Biochemist: Which surface of this Streptomycetaceae HEAT repeat domain-containing protein does the 87-residue minibinder cover?

Target: MAAAHDWARADVPWLAALGADVLADHPGPEALPGLVNELVGQWSAREWCGPDRTARRLARFGPDAAEAAPCLRRFWLHTPHSYERTAYLRALAAIDRDGLEHLYAESLWDCEETTRLLGIASAPTGPETLGRIAVLRDDPMETPEVRAAARTRLAAPTGSG

Starting binder: MEIVLRSGNREIRIRAEGDLLLVEYSNRGSAPRRFRFYEAEGNEPSSEDFREIAEKLAEKVEGIEEEDILDAIEEVAEEILESLESR

This is the structural model for those sequences.
Amino acid sequence: MAAAHDWARADVPWLAALGADVLADHPGPEALPGLVNELVGQWSAREWCGPDRTARRLARFGPDAAEAAPCLRRFWLHTPHSYERTAYLRALAAIDRDGLEHLYAESLWDCEETTRLLGIASAPTGPETLGRIAVLRDDPMETPEVRAAARTRLAAPTGSG
Amino acid sequence: MEIVLRSGNREIRIRAEGDLLLVEYSNRGSAPRRFRFYEAEGNEPSSEDFREIAEKLAEKVEGIEEEDILDAIEEVAEEILESLESR
């Protein structure tokens, strides 16, 4: 943190930008209203690149960022940038955990490895979900990490919730 | 409407589900994966966005050409827009 303050004030543009990015990734509580406004503004402007960083910053506030949840759901649903969807779902999990079951279930089908991993970890237990996870476990074209996560999820006791 | 592009055991299926353009693909017999985006007022993907999607799919599914994927995406997208206009 201290070095990032020095970098942000540097005369060298790339170092100043790096310092600002590091500081913005560790927001204090006074930053919350600005981050919510930033996310809403990004949605209004249809900015598809960048809101994933805003979502990660909002996630650090947990439920205190609840006002952002509707906008995070809009980004999750509408973004054409597939790998940014993971950030929106993770932020929703930290901010407003309820009602994410169908988002996690859809994640099992996603084109992005990180989104499929999140679905394996968090999709609700049930025959359709476990069936899809078994398909991922057995798919020789799947990544080793996804296959390993699927094996672990399917070996877990179903009754412990 | 659904358009199926196929090369051996490689397949891309592109279809409309209401306002949603859904792509399901499998490479070399793999379990299907999905790429999707949702049309909304003011959220229409540009020609550049469609090209980027087609390029990504061509990298994920060997043997199906980027231009064929792009043409299929554009045809399904036009069908979605026509359906919305007739509502």

Structural biologist: A stretch of loops and adjoining helices, from W48 past H78, P80 and C111 to M141. The binder lays its fourth strand along it, flanked by loops and its first helix. Every structure and binding effect here is computed, with nothing measured.

Biochemist: How does Y38E with N43V change affinity for the target?

Structural biologist: It probably raises it greatly. On the fourth strand, Y38 only rests against the target's H78, whereas E38 also hydrogen-bonds through the backbone with L77 and H78. In the following loop, N43 touches the target's W48, while V43 nestles among its W43, W48 and H78. Better backbone pairing and a nonpolar residue in an aromatic patch could both help, although the binder's R34 and K56 lose salt bridges. This mutant becomes the parent.

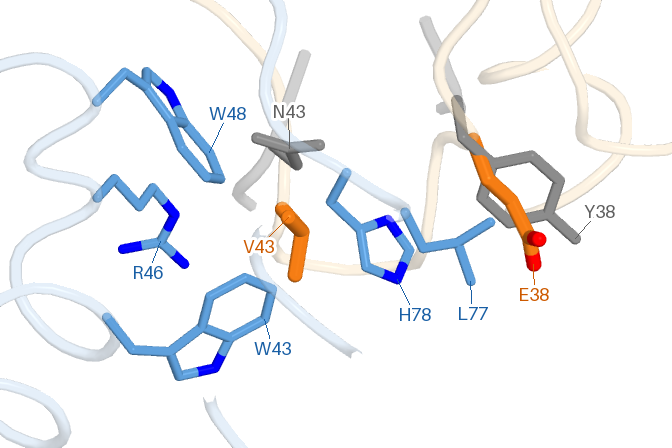
Y38E and N43V beside target W43, W48, L77 and H78, with old side chains gray, new ones orange and target residues blue. Throughout, dashed lines are the polar contacts of just the one model drawn; the discussion ignores those that don't recur across predictions.

Biochemist: Would E38Q with E39K be considered affinity-maturing?

Structural biologist: No, predicted affinity erodes. Q38 keeps hold of the target's H78 but loses the backbone pairing with L77, while loop position 39 only grazes H78 either way. The binder's V43 also slips off target W48 and H78, so this end of the interface seems to loosen. The parent stays.

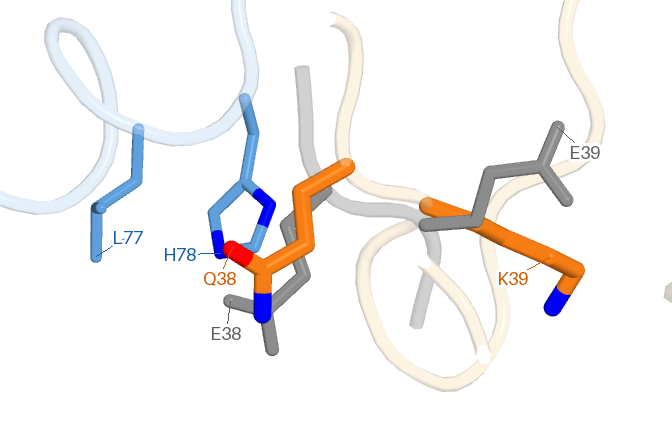
E38Q and E39K near target L77 and H78.

Biochemist: Briefly: Y25G, R34F, R36H and E38N together, and binding?

Structural biologist: They severely impair it in the prediction, which finds no reliable placement for the binder. In the parent, Y25 on the third strand covers the target's C111. On the fourth, R34 pairs backbones with target W109 and C111, R36 forms a salt bridge with E106, and E38 pairs with L77. Changing so much may unseat the strand, but no single mutation can be blamed.

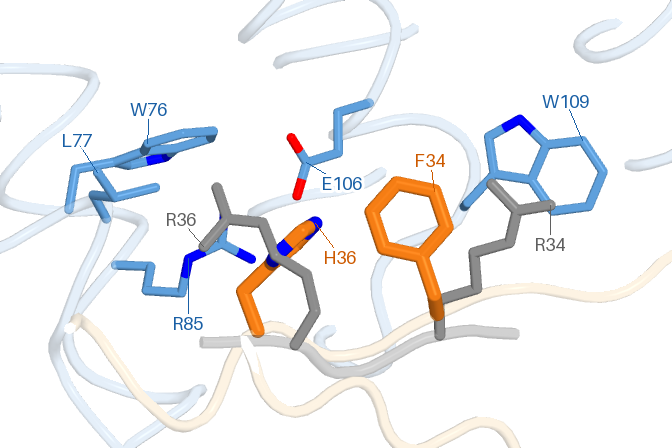
R34F and R36H overlaid on the parent's pose, near target W76, R85, E106 and W109.

Biochemist: Predict the consequence of R36I with K56F for target engagement.

Structural biologist: Probably far weaker engagement, with no dependable complex. The binder's R36 lies against target W76 and reaches E106, despite the positive R85 nearby. Isoleucine has neither the length nor the charge for that salt bridge. K56, on the first helix, leans on the target's Y83, and its replacement may matter too.

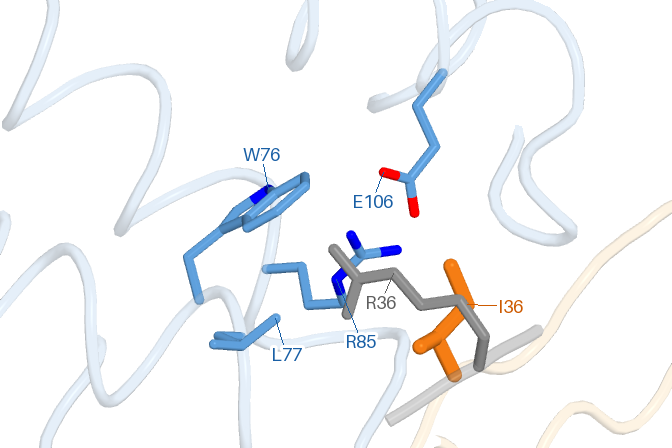
R36I overlaid on the parent's pose, near target W76, R85 and E106.

Biochemist: What do A31R, E44R, E52Q and K60Y do to affinity?

Structural biologist: They probably lower it sharply, and the binding mode becomes uncertain. In the parent's loops, A31 makes a backbone hydrogen bond to target D139, and E44 has no lasting contact. On the helix, E52 meets target H81 and Y83, and K60 hydrogen-bonds to the C111 backbone. Arginine might crowd the space alanine occupies, but the contacts don't identify a cause.

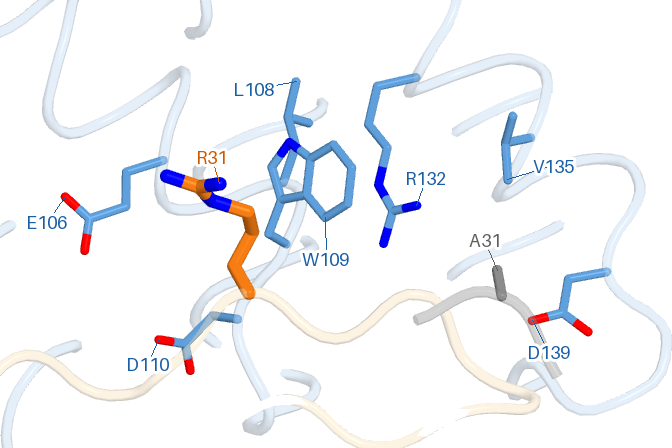
A31R overlaid on the parent's pose, near target W109, R132, V135 and D139.

Biochemist: Does F37K with E44V count as maturing affinity?

Structural biologist: No, computed affinity falls steeply, and no convincing arrangement emerges. The fourth strand's F37 sits against the target's P80, a favorable match of aromatic ring and proline. Lysine would put a charge there, which is a plausible cost. E44 makes no persistent contact, though an indirect effect remains possible.

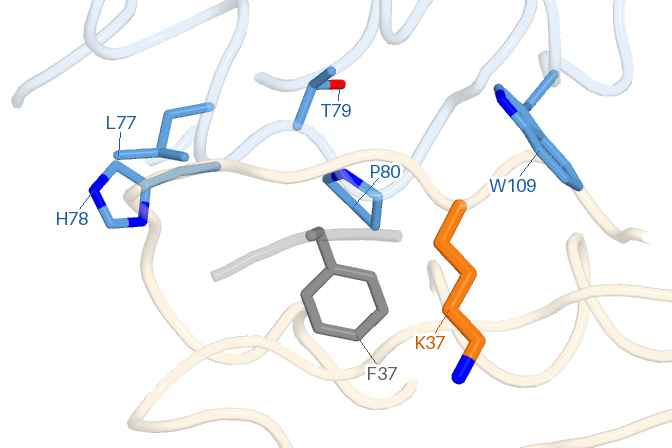
F37K overlaid on the parent's pose, near target H78, T79 and P80.

Biochemist: In short, S30N with V43G and binding?

Structural biologist: Predicted binding is badly impaired, and the docking is unreliable. The binder's loop residue S30 touches target M141, while V43 fills the patch formed by target W43, W48 and H78. Glycine offers those rings no side chain and makes the loop more flexible, which may account for part of the loss.

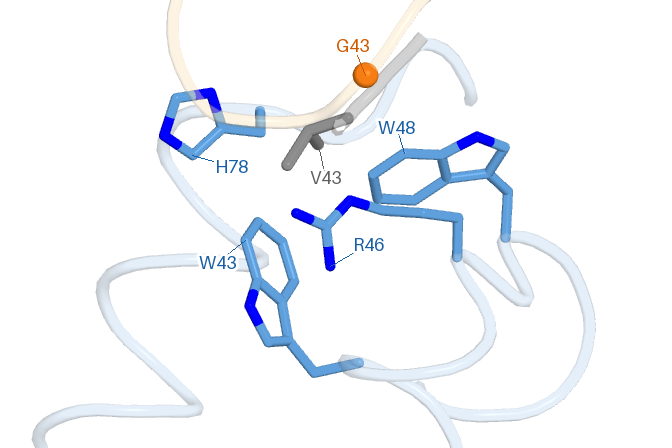
V43G beside target W43, R46, W48 and H78.

Biochemist: What follows for engagement from R33F with A40T?

Structural biologist: Probably much weaker engagement, without a trustworthy pose. R33, on the fourth strand, lies along the target's R116 despite their like charges, and forms a salt bridge with E142. Phenylalanine removes the repulsion but also the bridge, which may be a poor trade. The loop's A40 only brushes target H78, so the contacts say little about threonine.

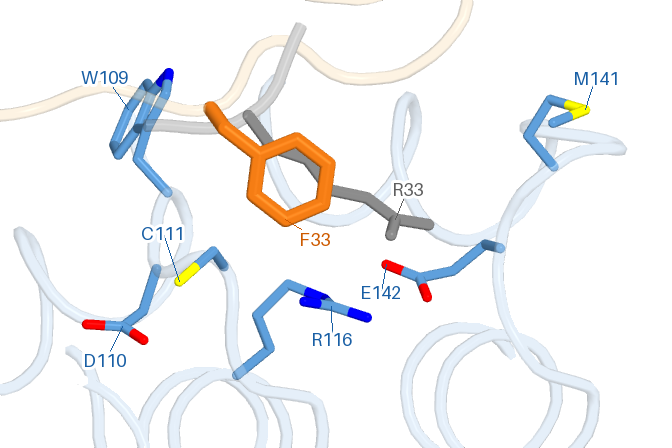
R33F near target R116, M141 and E142.

Biochemist: How does affinity respond to Y25R, R33N, E38Q and D49K?

Structural biologist: It probably drops a long way, and the binder finds no clear seat. In the parent, Y25 covers target C111, R33 bridges to E142, E38 pairs with L77, and the helix's D49 hydrogen-bonds to H81. Every mutation here adds positive charge or removes a charge, at contacts spread across the site, so the damage may be cumulative.

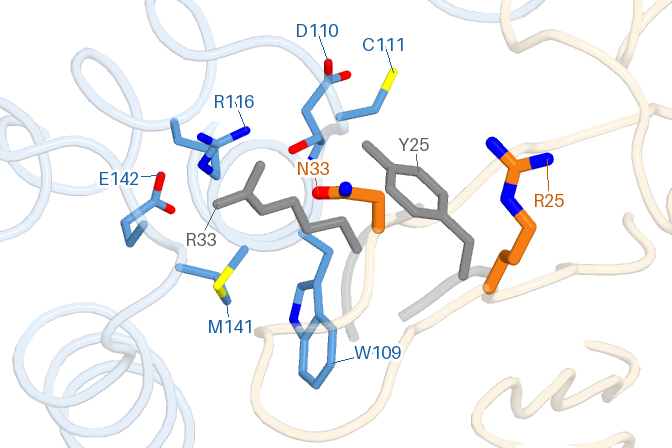
Y25R and R33N near target C111, R116 and E142.

Biochemist: Would R33F, F37Y, E39A and K60Y mature affinity?

Structural biologist: No, the modelled affinity erodes heavily, though a complex still forms. F33 lies against target R116 and E142 without a salt bridge. Y37 extends from target P80 to H78 and T79, A39 still skims H78, and Y60 keeps the hydrogen bond to the C111 backbone. The binder's Y25 and R28 let go of target C111 and M141. Every mutant replacing R33 has fared poorly, which suggests its salt bridge matters.

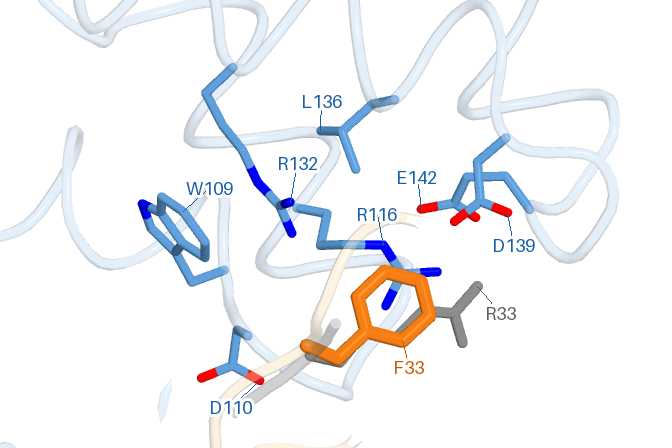
R33F among target W109, R116 and E142.

Biochemist: Briefly: R28E, F35L and A40E, and binding?

Structural biologist: They improve it, by prediction. In the loop, E40 hydrogen-bonds to and rests against the target's H78, which alanine hardly reaches. On the fourth strand, F35 spans target P80, S82 and C111, whereas the smaller L35 keeps only C111. E28, in another loop, largely gives up arginine's contact with target M141. The new hydrogen bond and a restored salt bridge from binder K56 to target E112 may outweigh those losses. This is the new parent.

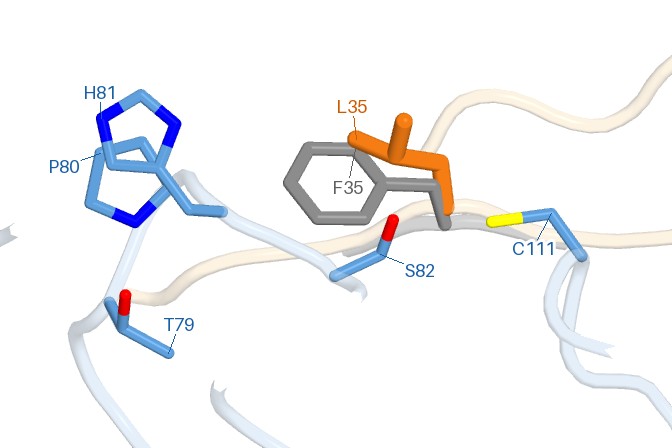
F35L near target P80, S82 and C111.

Biochemist: Predict what E39H with E52Q means for engagement.

Structural biologist: Probably no real change. Position 39 stays at the fringe of the target's H78. Q52 loses glutamate's hydrogen bond to target H81 but still touches the ring, so that bond looks dispensable. The parent is kept.

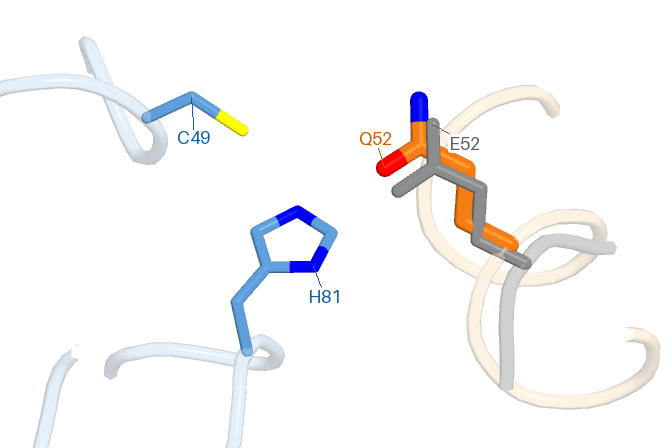
E52Q near target C49 and H81.

Biochemist: How do N9D, S30D, R36H and E38N change affinity?

Structural biologist: They probably lower it greatly, leaving no credible complex. The binder's N9 makes no regular contact, and S30 touches target M141. R36 now hydrogen-bonds to the target's L77 backbone as well as bridging to E106, and E38 also pairs with L77. Histidine is shorter than arginine and mostly neutral, so it may lose both links, though the other mutations could contribute.

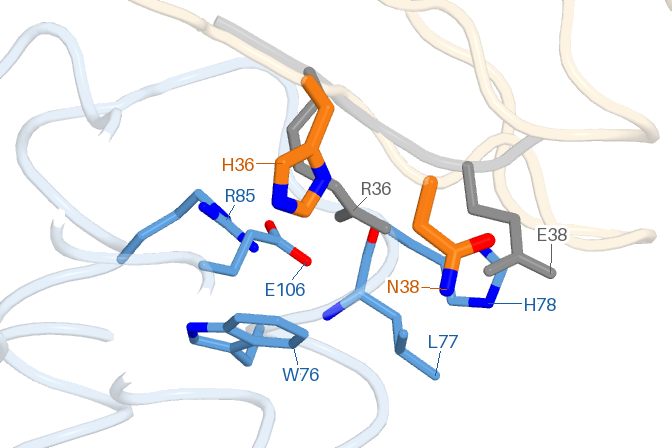
R36H and E38N overlaid on the parent's pose, near target L77, H78, R85 and E106.

Biochemist: Is the combination of N9D, V23S, E39I and V43Y affinity-maturing?

Structural biologist: Yes, it is predicted to mature affinity. Position 9, in a loop, and position 23, on the third strand, make no consistent target contact before or after, and I39 remains peripheral. Y43 leaves valine's aromatic patch to lie against the target's R46, where a ring can suit arginine's flat, charged group. Binder F37 gains target H78 and T79, and binder E40 gains target W43 while losing its hydrogen bond to H78. That repacking may explain the gain, and this mutant becomes the parent.

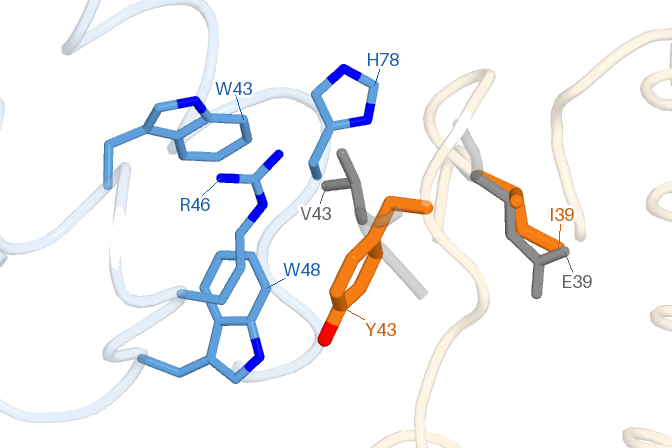
E39I and V43Y near target W43, R46, W48 and H78.

Biochemist: In brief, P32R with Y43P and binding?

Structural biologist: Modelled binding is severely impaired, with no well-defined placement. The binder's loop residue P32 makes a backbone hydrogen bond to the target's R132. Arginine there would loosen the backbone and bring like charges together, while proline at 43 removes the ring lying against target R46. Either could be responsible.

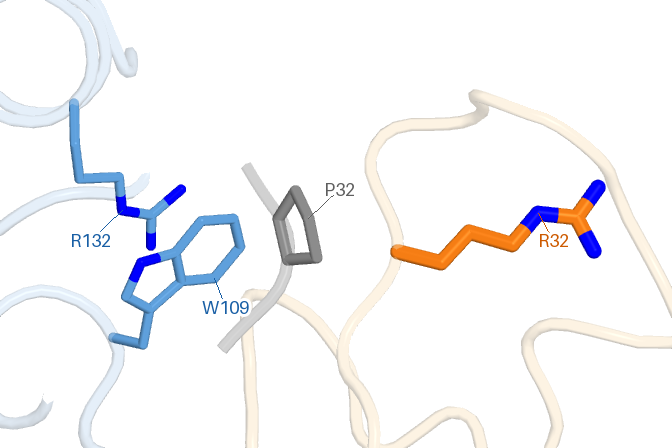
P32R overlaid on the parent's pose, near target W109 and R132.

Biochemist: Which design comes out best overall?

Structural biologist: The current parent, carrying N9D, V23S, R28E, F35L, Y38E, E39I, A40E and N43Y relative to the start. It is predicted to bind far better, with a confidently modelled interface.

Final binder: MEIVLRSGDREIRIRAEGDLLLSEYSNEGSAPRRLRFEIEEGYEPSSEDFREIAEKLAEKVEGIEEEDILDAIEEVAEEILESLESR

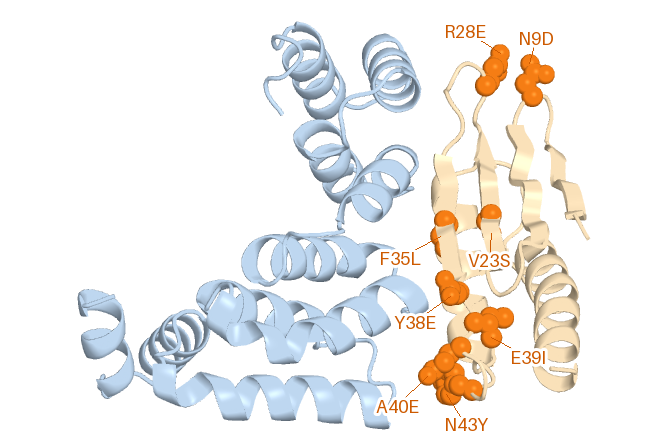
The whole final complex, with the target pale blue, the binder pale orange and side chains that differ from the start as orange spheres.

Biochemist: So what does this target want from a binder?

Structural biologist: The predictions favor a strand that pairs backbones with target W109 and C111 through R34, and with L77 through E38. Along it, they favor arginines at 33 and 36 to reach target E142 and E106, a nonpolar residue at 35 against C111, and an aromatic at 37 over P80.

Around that strand, they favor Y25 on target C111, K56 opposite E112, glutamate at 40 beside H78 and R46, and valine or tyrosine at 43, which use different parts of the target's W43–W48 region. Position 39 looks tolerant, as does glutamine at 52.

They disfavor replacing R33, R36 or E38, a charge at 37, arginine at 31 or 32, and glycine or proline at 43. Since the mutations always come in groups, each of these preferences is an inference.